User: The target is a rhodanese-like domain-containing protein from a Pseudobdellovibrionaceae bacterium.

Target sequence: MTSDFSLREIGGFQFENLIRNRIPFLLFNLGADTKGLFPSYHQGHLERQTIQGSQDEAVIKIREAAAPAEQAIVLLSQDGRSCELVATQLEEAGYTNVYWVKGGMNSLRQEITGG

Starting antibody Fv, with heavy (HC) and light (LC) chains each numbered sequentially: VH: QVQLLQSGAELVRPGASVTLSCKASGYTDSEDFGHWVKQTPVRGLDWIGAFDGEWDITASNQKVKGRAILTADKSSSTAYMELRSLTSEDSAVYYCTRAEYDEEGFVWGTGTTVTVSS VL: DVLMTQTPLSLPVSLGGQASISCRSSQSLSKNKGNADPEWYLQKPGQSPKLLIYKGPGRLSGVPDRFSGSGSGTDFTLKISRVETEDLGVYYCFQSRRYQLTFGGGTKLEIK

Folding the sequences together gives this model.
Amino acid sequence: MTSDFSLREIGGFQFENLIRNRIPFLLFNLGADTKGLFPSYHQGHLERQTIQGSQDEAVIKIREAAAPAEQAIVLLSQDGRSCELVATQLEEAGYTNVYWVKGGMNSLRQEITGG
Amino acid sequence: QVQLLQSGAELVRPGASVTLSCKASGYTDSEDFGHWVKQTPVRGLDWIGAFDGEWDITASNQKVKGRAILTADKSSSTAYMELRSLTSEDSAVYYCTRAEYDEEGFVWGTGTTVTVSS
Amino acid sequence: DVLMTQTPLSLPVSLGGQASISCRSSQSLSKNKGNADPEWYLQKPGQSPKLLIYKGPGRLSGVPDRFSGSGSGTDFTLKISRVETEDLGVYYCFQSRRYQLTFGGGTKLEIK
Repeated sequence: MTSDFSLREIGGFQFENLIRNRIPFLLFNLGADTKGLFPSYHQGHLERQTIQGSQDEAVIKIREAAAPAEQAIVLLSQDGRSCELVATQLEEAGYTNVYWVKGGMNSLRQEITGG
Repeated sequence: QVQLLQSGAELVRPGASVTLSCKASGYTDSEDFGHWVKQTPVRGLDWIGAFDGEWDITASNQKVKGRAILTADKSSSTAYMELRSLTSEDSAVYYCTRAEYDEEGFVWGTGTTVTVSS
Repeated sequence: DVLMTQTPLSLPVSLGGQASISCRSSQSLSKNKGNADPEWYLQKPGQSPKLLIYKGPGRLSGVPDRFSGSGSGTDFTLKISRVETEDLGVYYCFQSRRYQLTFGGGTKLEIK
């Protein structure tokens, strides 16, 4: 299954639905600015799902949060870079349900707010 | 407004399975998301799981992992929960719920009472 | 799991009186900048739960200002001033942090 990585990228529609429908997931934010992305009620939910950290901190902080192996984890950076590497590190650490936002916050903000 | 209409009451034997349904009616921007919540007098509300029928993202409570199967049928706007290997501790009212983007909080279904006989 | 412990389980009050409901989490909810507060739901007899409070003083539209939420860390409180008959029912605190959703055990608000 050599092409499965494209199935792990999510866009603005999928991300918005995770927040809108209160789907439990863990957001690991690699330094992106998430302020003002959603109305107050939904923005609060987004913030409650978020762990902040650097690339090197992802495995450690997610383990400290005691996330189960099947926990849906979404990676977010400002421009989408580094997410695939961090996802690989998490998969090697035993996490089986890892995604990232294609194009990072730059793309996500355009898709959700229209620019 | 979205309304969530749930299947009728169930009386089942220990060890059996039950499938509960939840049909969304009315206008909605998204038809494939939702949650299942268990309610008993002793424990109150317990979240069971959530489903996303569009992208195959699901989550469930560790207490029911492996016994609860959450699915959805987009064409009929119906979500399902199959709960297997029932015991008396599964006797409860089960709600489906959905969050709508332009609403704060959840829309709740009518509830389905499941009674597991002793 | 993040456990949510509510006290008291039953809270008798006089009409016009005050009520205070406590919710304690097994883990700190204060990892986000100012958005750590649990949500509060009311389930009136024969009805589904309805959201009242999110983000501390952030009441939903149509919720009277006599309802207020407060707290931080692991300790949270819902206060109701001037209790009315429409306020009766079971109150639940609720958290939706990270990978799980957890309700408290409920507090039944009832008239003395």

Reply: None of these binders has been made or assayed, so every structure and binding effect is a prediction.

User: What does LC serine 96 to aspartate do in the first round?

Reply: It brings a large predicted gain and becomes the baseline. In CDR-L3, the serine hydrogen-bonds to target Arg22, His45 and Arg48. Aspartate keeps the histidine bond and forms salt bridges with both arginines, so a negative charge appears to suit this basic patch.

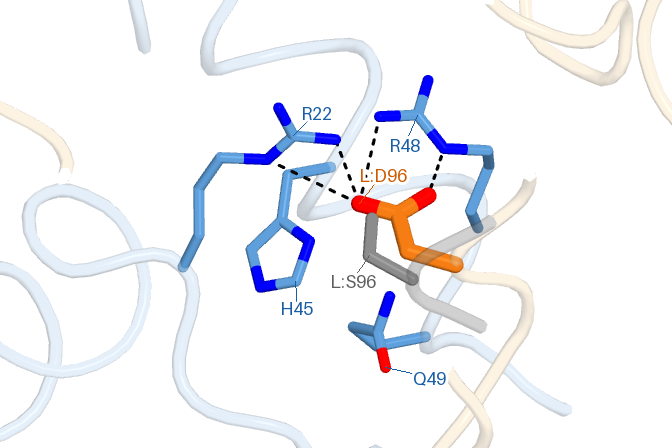
LC serine 96 to aspartate, with the old side chain gray, the new one orange, and target Arg22, His45, Arg48 and Gln49 blue. The close-ups each come from a single predicted structure, whose polar contacts are dashed; the text counts only contacts that most of the models share.

User: What about HC phenylalanine 106 to tyrosine, LC phenylalanine 94 to tyrosine and LC tyrosine 99 to arginine?

Reply: Together they are predicted to be very harmful, so the baseline stays. Both phenylalanines lie by target Arg22, while LC Tyr99 rests against a patch including target Pro24, Leu26 and Pro68. The variant cannot be placed reliably, leaving its contacts unknown. Added hydroxyls may crowd the interface, or arginine may suit that largely nonpolar patch poorly.

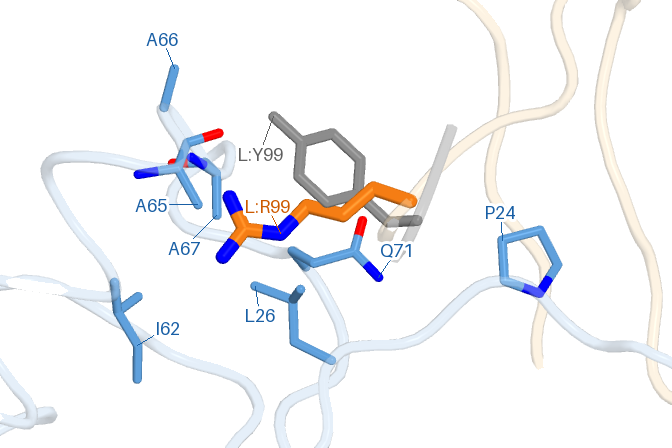
LC tyrosine 99 to arginine, overlaid on the baseline pose near target Pro24, Leu26 and Gln71.

User: And HC alanine 99 to tyrosine alone?

Reply: This is expected to be a much weaker binder and is dropped. The CDR-H3 alanine sits against target Asn21 and Arg22. No dependable pose emerges with tyrosine, so the contacts cannot explain the loss.

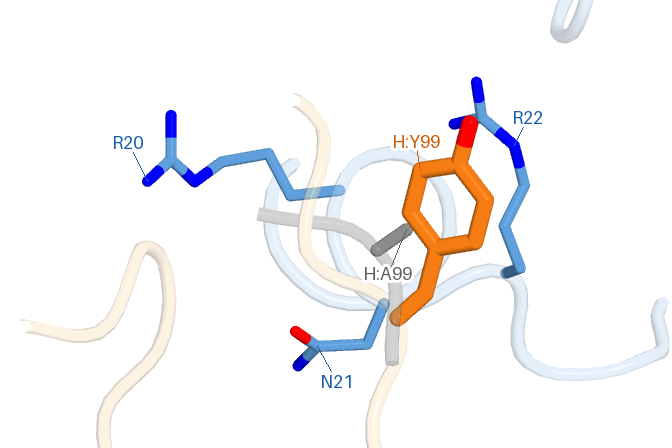
HC alanine 99 to tyrosine, beside target Arg20, Asn21 and Arg22.

User: How do HC tryptophan 55 to serine, LC lysine 31 to aspartate and LC asparagine 35 to tyrosine fare?

Reply: They give a predicted gain and are carried forward. The CDR-H2 tryptophan covers target Ile10, Gln14, Leu18 and Tyr99, whereas serine reaches only Gln14. LC Tyr35 loses the asparagine's bonds to target Glu47 and Arg48, but LC Asp31 newly meets Arg48. Reversing the charge near that arginine may help, though the pose shifts and no single mutation can take the credit.

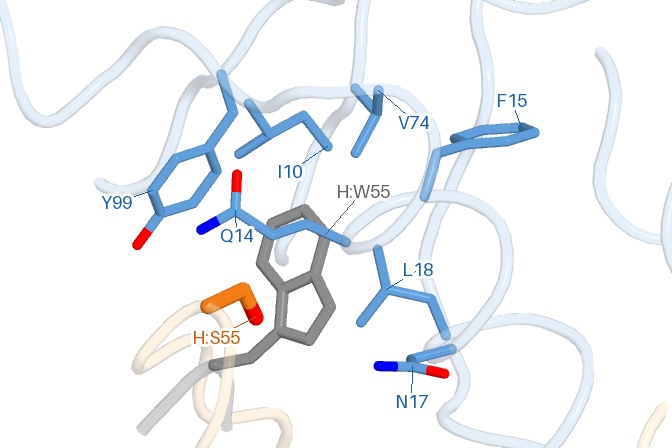
HC tryptophan 55 to serine, with target Ile10, Gln14, Leu18 and Tyr99.

User: What follows from HC serine 55 to aspartate, HC alanine 59 to glutamine and LC phenylalanine 94 to isoleucine?

Reply: A large predicted loss, so none is kept. In the baseline, HC Ser55 touches target Gln14, HC Ala59 lies against target Pro24, and LC Phe94 grazes target Arg22. Glutamine might be too long beside the proline, but without a trustworthy pose that is a guess.

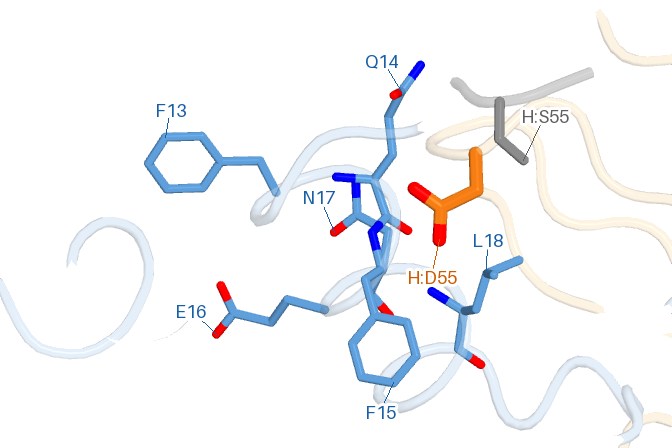
HC serine 55 to aspartate, overlaid on the baseline pose near target Gln14, Asn17 and Leu18.

User: What does LC asparagine 32 to arginine do?

Reply: It is predicted to be very harmful and is discarded. The CDR-L1 asparagine only brushes target Glu47, and arginine finds no lasting partner despite that nearby acid. Elsewhere, HC Thr58 loses its backbone hydrogen bond to target Asn97 while other bonds form. These changes hardly explain so large an effect.

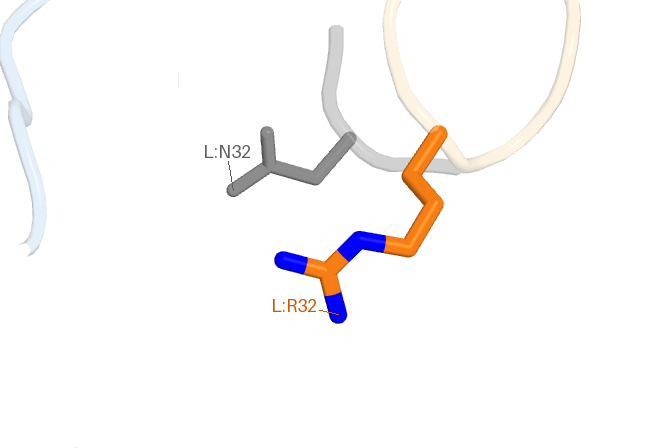
LC asparagine 32 to arginine, with the old binder overlaid on the new pose and no target residue close enough to draw.

User: How about HC isoleucine 57 to valine, LC lysine 55 to arginine and LC tyrosine 99 to isoleucine?

Reply: A much weaker binder is expected, and the baseline holds. HC Val57 still meets target Leu18 and Tyr99, but LC Arg55 gives up the lysine's contact with target Tyr41. LC Ile99 keeps target Gln71 and trades Leu26 and Gln49 for Ala67. Either LC mutation could matter, but this round isolates neither.

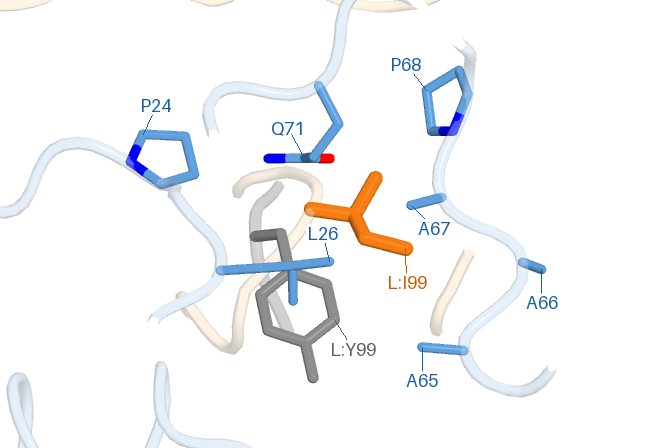
LC tyrosine 99 to isoleucine, with target Leu26, Ala67 and Gln71.

User: And HC serine 55 to leucine?

Reply: That is a predicted loss, so serine stays. Leucine reaches beyond target Gln14 to Ile10 and Leu18, much as tryptophan does, and its backbone bonds to target Tyr99. Meanwhile HC Ile57 loses target Leu18, and HC Thr58 loses its bond to target Asn97. The extra bulk may gain its contacts at its neighbours' expense.

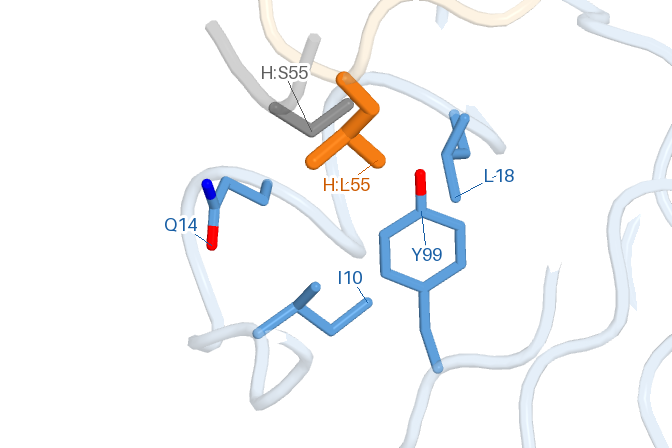
HC serine 55 to leucine, among target Ile10, Gln14, Leu18 and Tyr99.

User: What happens with HC phenylalanine 33 to tyrosine, HC alanine 50 to threonine and LC aspartate 96 to glutamate?

Reply: The round gives a large predicted loss and is set aside. The original residues meet target Asn21, lightly touch Ile23 and form a salt bridge with Arg22, respectively. Each replacement is larger, so crowding or a misplaced charge is plausible, but the variant has no reliable pose to show either.

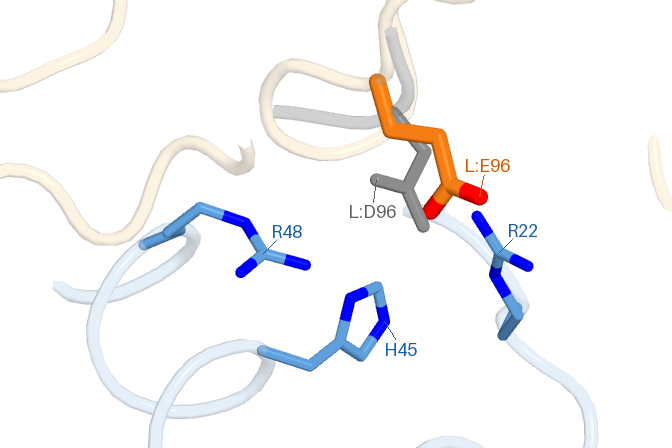
LC aspartate 96 to glutamate, overlaid on the baseline pose near target Arg22, His45 and Arg48.

User: What of HC glutamate 31 to asparagine, HC alanine 99 to tyrosine and LC tyrosine 99 to glutamine?

Reply: The combination is predicted to be helpful and becomes the baseline. HC Tyr99 keeps alanine's contacts with target Asn21 and Arg22 and adds His42. LC Gln99 retains target Leu26 and Gln71 and hydrogen-bonds to the Ala65 backbone. HC position 31 has no steady partner before or after. The same HC tyrosine is predicted to be very harmful alone on an earlier baseline, so its effect seems to depend on the surrounding mutations.

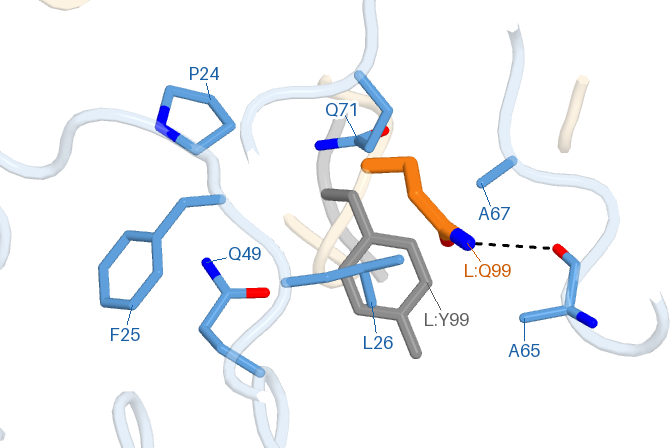
LC tyrosine 99 to glutamine, with target Leu26, Gln49, Ala65 and Gln71.

User: How do HC aspartate 52 to alanine, LC aspartate 31 to glycine and LC lysine 33 to arginine compare?

Reply: They are expected to make a much weaker binder and are not adopted. HC Ala52 loses the aspartate's hydrogen bond to target Asn21 and its contact with Ile23. LC Gly31 no longer brushes target Arg48, and LC Arg33 lacks the lysine's salt bridge to target Glu47. The pose shifts, perhaps because those polar anchors are gone.

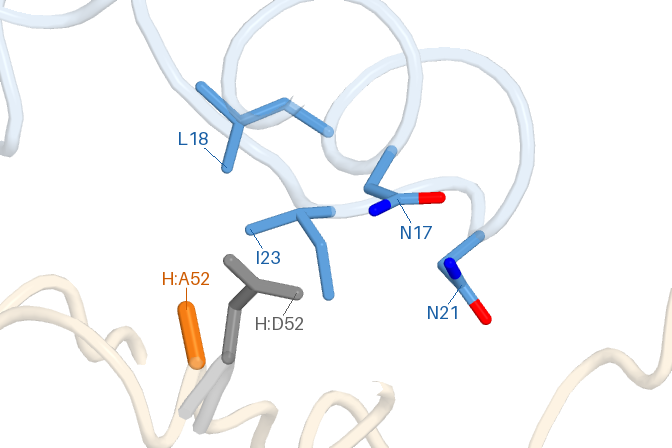
HC aspartate 52 to alanine, with target Asn17, Leu18, Asn21 and Ile23.

User: And HC aspartate 29 to methionine, HC tyrosine 101 to serine and HC phenylalanine 106 to leucine?

Reply: The predicted loss is large, leaving the baseline unchanged. HC Asp29 forms a salt bridge with target Arg20, HC Tyr101 lies against target Arg20 and His42, and HC Phe106 against target Arg22. None of the replacements holds a contact. Acids and aromatic rings both pair well with arginine, which may explain the combined cost.

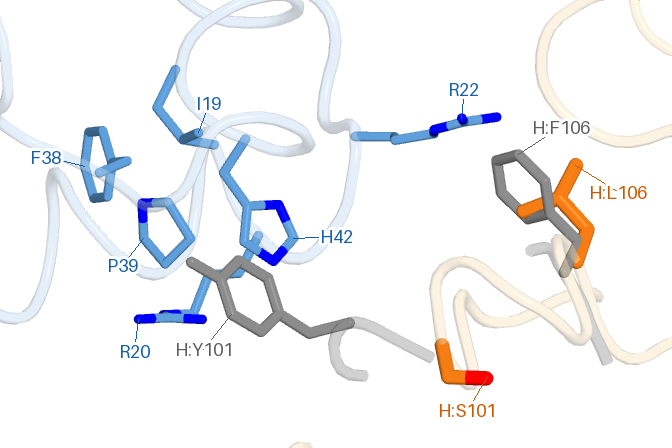
HC tyrosine 101 to serine and HC phenylalanine 106 to leucine, near target Arg20, Arg22 and His42.

User: What does LC arginine 98 to histidine do?

Reply: It is expected to give a stronger binder and is kept. The CDR-L3 arginine lies against target Arg48 and bonds to its backbone. Histidine also hydrogen-bonds to that residue but is mostly neutral, which probably eases repulsion. The LC Ser30 backbone gains a bond to target Arg48 too.

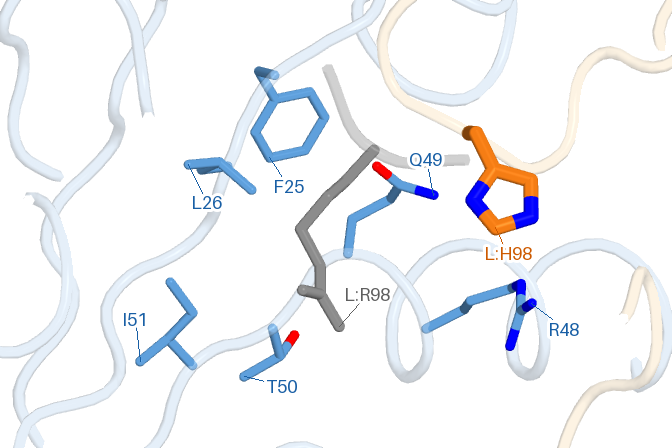
LC arginine 98 to histidine, with target Phe25, Arg48 and Gln49.

User: What about HC glutamate 54 to aspartate, LC lysine 33 to tyrosine and LC tyrosine 35 to histidine?

Reply: They are predicted to be harmless but bring no clear gain, so the baseline stands. HC Asp54 exchanges packing against target Phe13 and Gln14 for a hydrogen bond to Asn17. LC Tyr33 replaces the salt bridge to target Glu47 with a hydrogen bond and broader packing, and LC His35 adds a bond to target Ser40. These trades may cancel out.

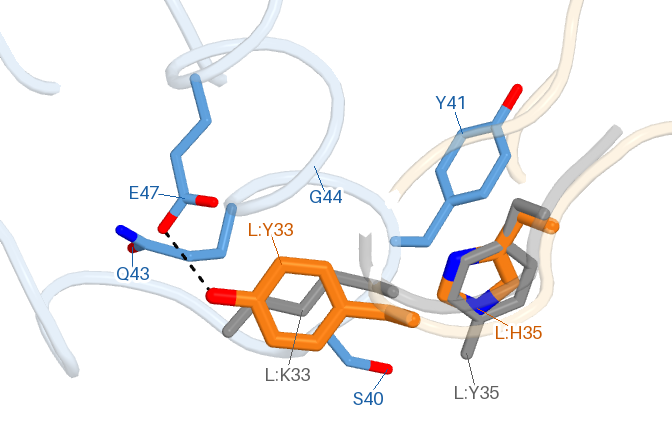
LC lysine 33 to tyrosine and LC tyrosine 35 to histidine, with target Ser40, Tyr41 and Glu47.

User: Which design is best overall, and what does this target want?

Reply: The best is the baseline set by LC arginine 98 to histidine, a large predicted gain over the start: VH: QVQLLQSGAELVRPGASVTLSCKASGYTDSNDFGHWVKQTPVRGLDWIGAFDGESDITASNQKVKGRAILTADKSSSTAYMELRSLTSEDSAVYYCTRYEYDEEGFVWGTGTTVTVSS VL: DVLMTQTPLSLPVSLGGQASISCRSSQSLSDNKGYADPEWYLQKPGQSPKLLIYKGPGRLSGVPDRFSGSGSGTDFTLKISRVETEDLGVYYCFQDRHQQLTFGGGTKLEIK

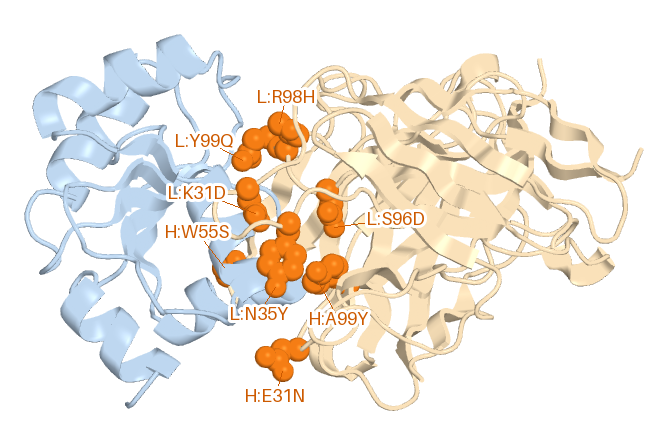
The whole final complex, with the target pale blue, the binder pale orange and side chains that differ from the start as orange spheres.

The predictions favor a binder that complements the target's arginines. The clearest evidence supports aspartate at LC 96, paired with target Arg22, and histidine over arginine at LC 98, beside target Arg48. A small serine is preferred to leucine at HC 55.

Grouped mutations suggest, less firmly, keeping aromatic rings at HC 101 and 106 against target Arg20, His42 and Arg22, and aspartate at HC 52 for target Asn21. Tyrosine at HC 99 fits in the later setting that includes glutamine at LC 99. LC 33 seems to need a side chain that reaches target Glu47, as lysine and tyrosine do.

The predictions argue against arginine at LC 32 and against stripping away the acids and rings around the target's arginines. They also urge caution with conservative swaps near target Arg22: every round that alters LC Phe94, LC Asp96 or HC Phe106, always alongside other mutations, gives a large predicted loss.